Nanobody variants against a ParE toxin

The starting design was a nanobody (VHH) that sat with CDR2 and CDR3 against a mostly helical face of ParE, the toxin of a type II parDE toxin-antitoxin system from Flavobacteriales. All structures and binding effects here were predicted, and none was measured.

Target: MAFRVRLSIDAHRELKKAKCFYEAMDKKMEFLIDFDEHIEFLEQNPHLFQIHYRNVRIVHFKIFPYSLHYNIIDGTVTVLNIIRQSQSF

Starting nanobody: QVQLVESGGGLVQAGGSLRLSCAASGSDISRYNFGWYRQAPGKQRELVAAIYSFGITIYGDFVKGRFTISRGNAKNTVYLQMNSLSVEDTAVYYCAARRRGSVSRGFDYWGQGTQVTVSS

Co-folded model of the target and the binder:
């Protein structure tokens, strides 16, 4: 893969919470596939999304209402957080 | 274009352990996610475990912490460590693979299966 991708402690925590949430709704596999597709995107093309704020870039999931907030430093992509999108943001 | 070969199945006493291995070969193995399924006679094939990016795993409810899926350092071997086995775990175990980014929701590539038999 072209870029190394890692998750911060905060991102790991949010992923675990989302996994538990979708397990109760019987959609955990579908959620993890959506997550994995976007990780693969960051491995291949992390620069495609604009810098939004304080060197943070955002990519939105295709199916589930989540986004990855990440930066790119020295060829490493760090997912800083995984945030559930709500219309009351 | 991935080929999967399971090994490590066999006969084991209840309460015992087995470690199943799945050797994956083909191009671009790093672009696949892996899982283990099982099928007992007269039952539908069911998910045992799957492993995704960052070692994120899911397990079937019946596993109850007894099994662990893992991926070897070279990424071309997938393991299923099965502990505290009971007769209800008797089944053919299949390694399965899914290419990352595929449009299907499930696993598209399957091994031949390895028999696990748990005696009381």

Numbering is sequential along each chain, and all swaps are in the nanobody. In CDR2, Y52, F54, I56 and I58 covered a hydrophobic stretch of the target, while S53 hydrogen-bonded to target D36. Nanobody R31, R98 and R100 formed salt bridges with the target's acidic residues.

1. Swapping R to F at position 31 in CDR1 and S to A at position 53 was predicted to be advantageous. Position 31 lost its salt bridge to target E40, while A53 kept only the backbone hydrogen bond to target D36. The pose shifted, and nanobody R98 took up the bridge to target E40. These contacts did not clearly explain the gain. This mutant became the working design.

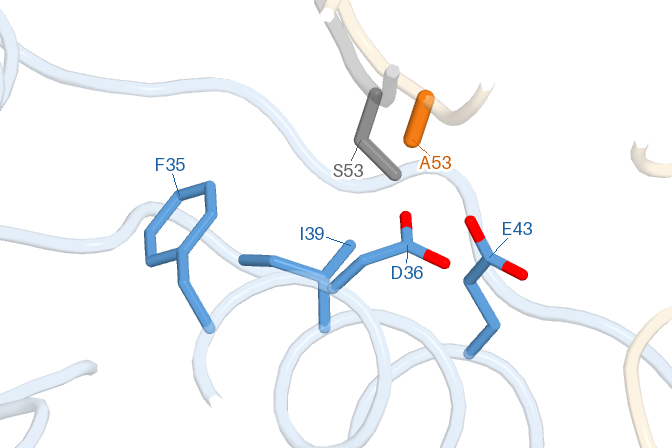
S to A at position 53 near target D36 and I39, with the old side chain gray, the new one orange and target residues blue. Here and below, any dashes link polar atoms that lie close in one sampled model; only those that persist from model to model count as bonds in the text.

2. I to L at position 56 with R to H at position 98 was predicted to be tolerated, leaving the working design unchanged. L56 still touched target L32 and F35 and added L15 and K19. H98 replaced the salt bridge to target E40 with a hydrogen bond. Both changes may have been minor, or they may have cancelled out.

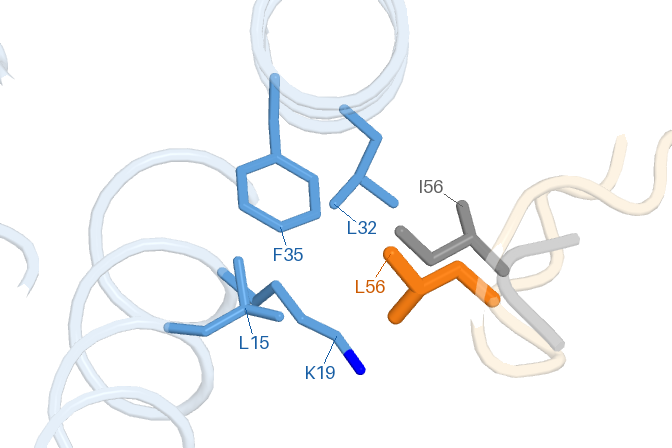
I to L at position 56, with target L15, K19, L32 and F35.

3. Y to N at position 52, I to F at position 56 and R to K at position 100 came out far behind in the prediction. No reliable pose emerged. The original side chains had met target D36 (Y52), L32 and F35 (I56), and D36, E40 and E43 (R100), so packing and charge pairing may both have suffered.

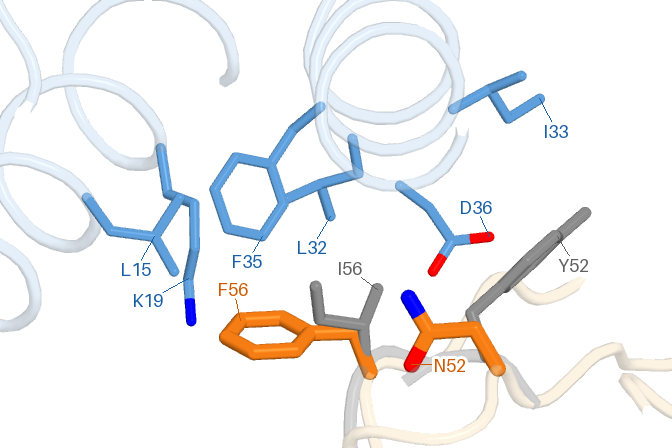
Y to N at position 52 and I to F at position 56, overlaid on the earlier pose near target L32, F35 and D36.

4. For Y to W at position 52 with S to D at position 102 in CDR3, the predicted effect was strongly negative. The nanobody could not be placed with confidence. Tryptophan may have been too bulky beside target D36, and aspartate may have been repelled by target E40, which S102 had grazed.

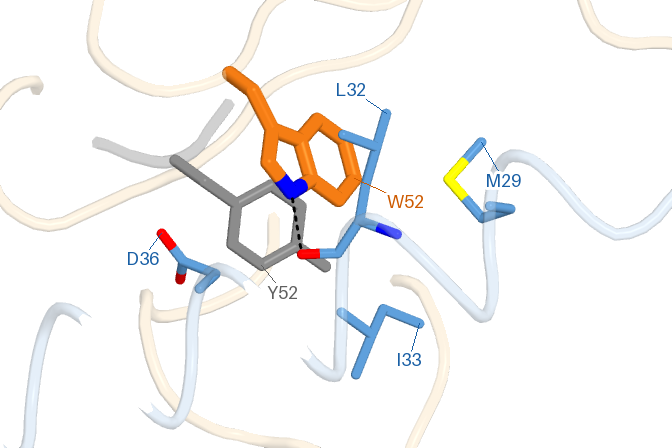
Y to W at position 52, with target M29, L32, I33 and D36.

5. Y to F at position 52 and F to L at position 54 were together predicted to stabilize the complex. In a shifted pose, position 52 moved from target D36 onto M29, L32 and I33, a nonpolar surface that plausibly suited a ring without a hydroxyl. The smaller L54 retained target V5, L7 and I39 but left R6 and F35. Nanobody L47, A53 and I56 gained packing, although R98 lost its salt bridge. Both swaps entered the working design.

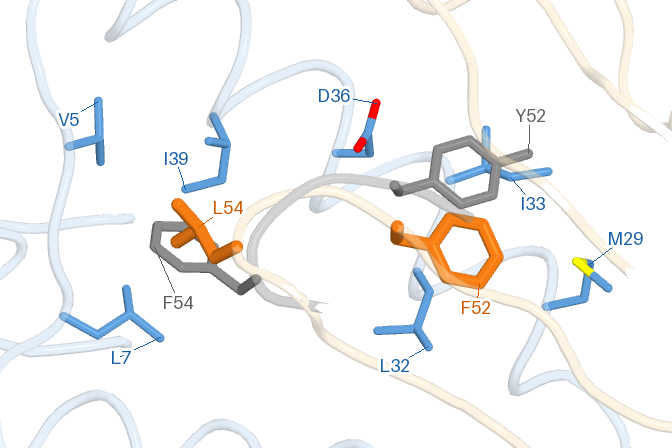
Y to F at position 52 and F to L at position 54, with target V5, L7, M29, L32, I33 and I39.

6. F to L at position 52 with A to I at position 53 was predicted to weaken binding greatly, and gave no dependable pose. A53 had sat against target D36 and I39, perhaps leaving no room for a branched side chain. Leucine may also have covered target M29, L32 and I33 less well than the ring had.

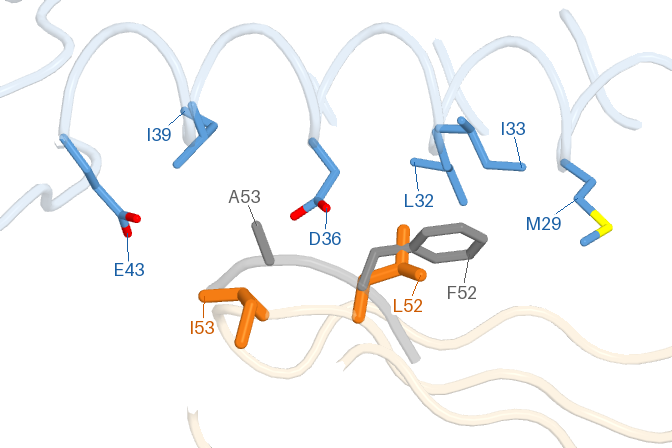
F to L at position 52 and A to I at position 53, beside target L32, I33, D36 and I39.

7. The mutant with F to V at position 52, R to S at position 100 and R to Y at position 105 fell far behind in the prediction. Its placement was uncertain. It lacked both the ring against target M29, L32 and I33 and the charge paired with target D36 and E43, either of which could have mattered. R105 had made only glancing contact.

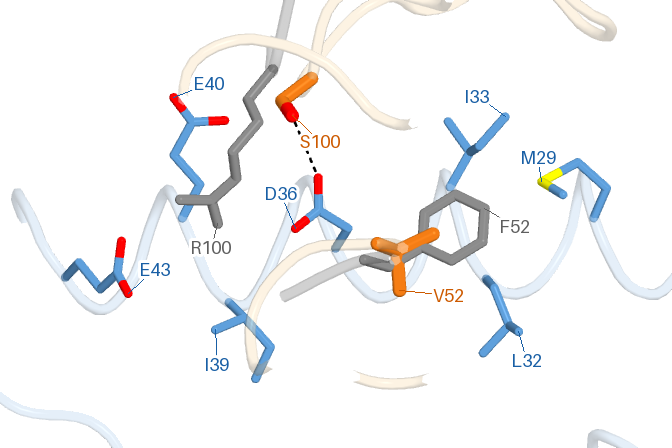
F to V at position 52 and R to S at position 100, with target M29, I33, D36 and E43.

8. I to V at position 56 and R to K at position 105 had a roughly neutral predicted effect and were not carried forward. Valine, though shorter, still reached target L15, L32 and F35, apparently preserving the hydrophobic packing. K105 only brushed target I33.

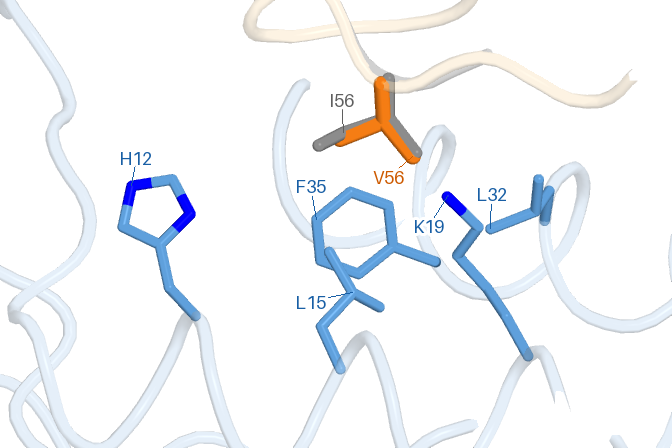
I to V at position 56, with target L15, L32 and F35.

9. A to R at position 53 with L to M at position 54 was predicted to destabilize the complex severely. M54 kept leucine's partners. R53 formed a salt bridge to target E43, but nanobody R100 lost its own, and I56 came away from target L32. The new arginine may simply have competed with the existing one.

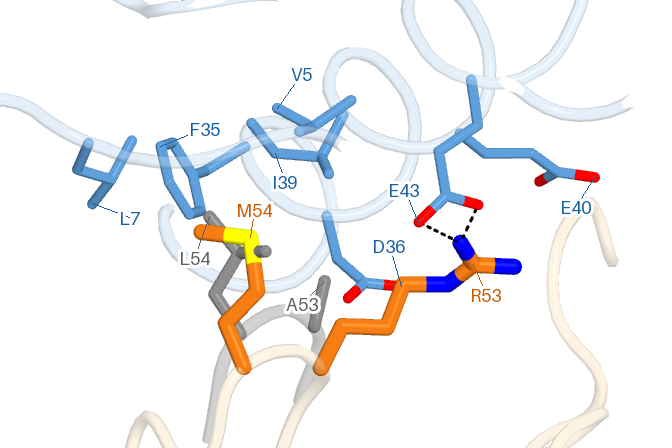
A to R at position 53 and L to M at position 54, near target L7, D36, I39 and E43.

10. N to Y at position 33, F to Y at position 52 and A to H at position 53 had a large negative predicted effect. No convincing pose resulted. Nanobody N33 and the A53 backbone had both hydrogen-bonded to target D36, and larger side chains may have crowded that spot. Tyrosine at position 52 had been accommodated earlier.

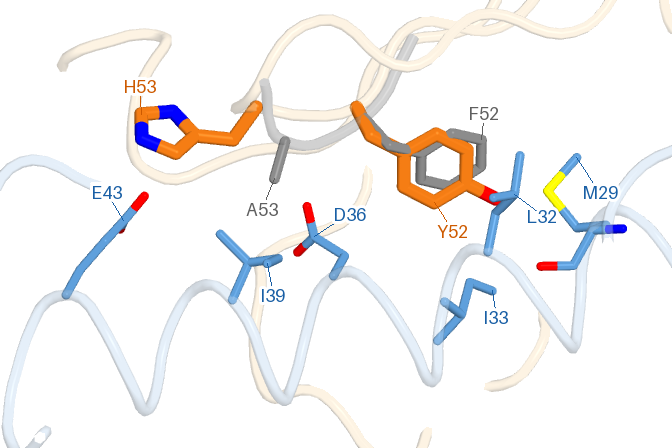
F to Y at position 52 and A to H at position 53, overlaid on the earlier pose near target L32, D36 and I39.

11. F to M at position 52 with R to M at position 98 came out behind in the prediction. M98 still lay against target I33, but nanobody M52 and F107 both lost target M29, and I56 lost target F35. New contacts from nanobody R105 apparently did not make up for this looser packing.

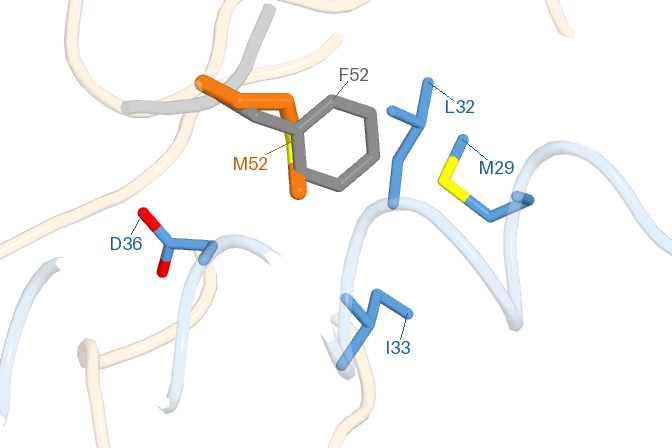
F to M at position 52, with target M29, L32 and I33.

12. F to W at position 52, A to V at position 53 and F to Y at position 107 were predicted to be highly damaging, leaving the pose unresolved. Each enlarged a side chain already resting on the target, F52 and F107 on its M29 and A53 on its D36 and I39, which suggested overcrowding.

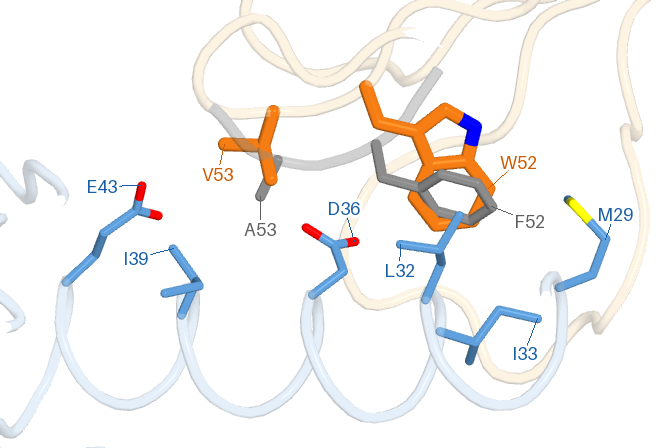
F to W at position 52 and A to V at position 53, beside target M29, D36 and I39.

13. Y to F at position 59 with R to S at position 100 was predicted to weaken binding sharply. F59 kept the backbone hydrogen bond to target K28. S100, however, lost the salt bridges to target D36 and E43 and scarcely reached the surface. That was the likelier cause, despite a new backbone bond from nanobody G101 to target D36.

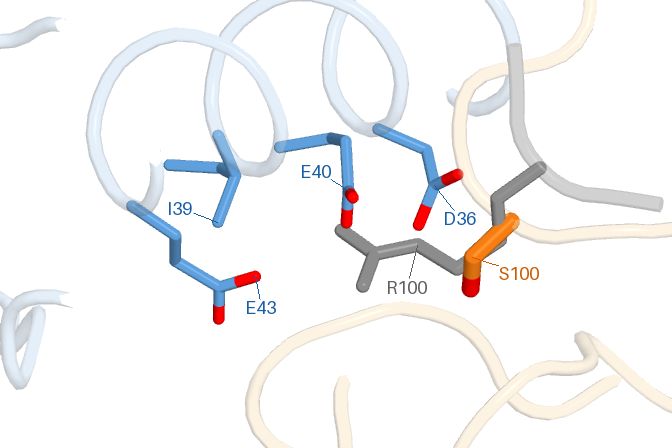
R to S at position 100, with target D36, E40 and E43.

14. With L to Y at position 54, R to Y at position 100 and F to V at position 107, the mutant came out far behind in the prediction and had no trustworthy pose. The charge facing target D36 and E43 was gone, and packing on target V5, L7 and M29 may also have been disturbed.

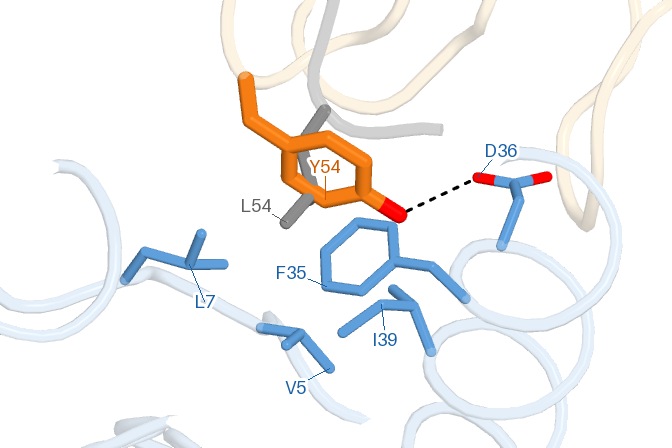
L to Y at position 54, with target V5, L7 and I39.

15. I to T at position 56 with R to Q at position 100 was predicted to be very damaging. The binding arrangement remained uncertain. Threonine brought a hydroxyl to a position that had faced nonpolar target L15, L32 and F35, and neutral glutamine could not replace arginine's salt bridges. Either may have contributed.

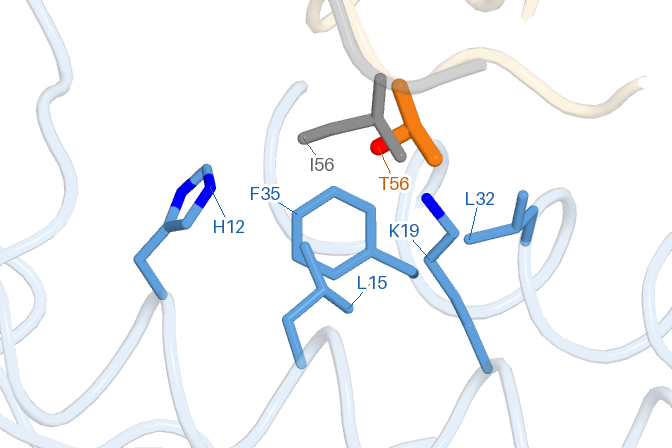
I to T at position 56, overlaid on the earlier pose near target L15, L32 and F35.

16. G to D at position 55, Y to Q at position 59 and R to F at position 105 were predicted to strengthen binding. F105 settled against target E30, I33 and I63, which arginine had only skimmed. D55 made no lasting contact, and Q59 kept the backbone bond to target K28. The ring's packing was a plausible explanation, though it was never tested alone. All three joined the working design.

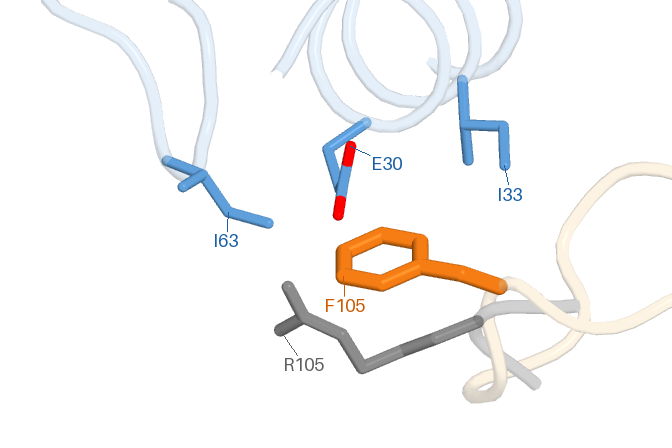
R to F at position 105, with target E30, I33 and I63.

17. L to F at position 54, I to D at position 56 and T to M at position 57 were predicted to destabilize the complex greatly. F54 added target F35, but D56 traded packing on target L15, L32 and F35 for a salt bridge to target K19. Backbone bonds from positions 57 and 59 to target K19 and K28 also disappeared. These losses probably outweighed the new contacts.

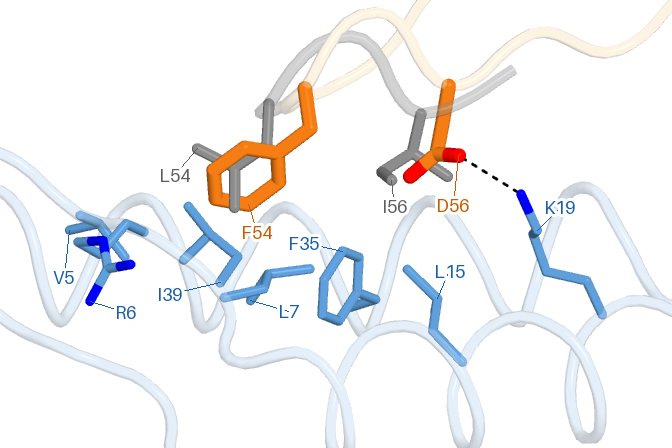
L to F at position 54 and I to D at position 56, near target L7, L15, K19 and F35.

The best design overall was mutant 16, which came out far ahead of the start in the prediction. It carried F31, F52, A53, L54, D55, Q59 and F105.

Final nanobody: QVQLVESGGGLVQAGGSLRLSCAASGSDISFYNFGWYRQAPGKQRELVAAIFALDITIQGDFVKGRFTISRGNAKNTVYLQMNSLSVEDTAVYYCAARRRGSVSFGFDYWGQGTQVTVSS

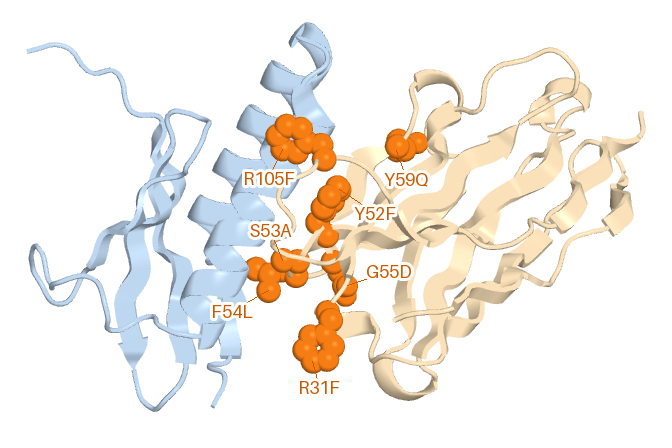
The final complex, with the target pale blue, the nanobody pale orange and side chains that differ from the start as orange spheres.

The predictions favored a hydrophobic CDR2 beside a positive anchor in CDR3, although swaps always came in groups and individual preferences were inferred. The preferred CDR2 had phenylalanine at position 52 against target M29, L32 and I33, a small residue at 53 beside target D36, and leucine at 54 against target V5, L7 and I39. Position 56 accepted isoleucine, leucine or valine, while the backbone at 57 and 59 bonded to target lysines. In CDR3, the predictions favored arginine at 100 for target D36 and E43, and phenylalanine at 105 for target I33 and I63. Nanobody L47, I58 and F107 completed the packing around target M29. The predictions disfavored mutants that replaced R100, put a bulky side chain at 53, made 56 polar or aromatic, or gave 52 tryptophan or a nonaromatic residue.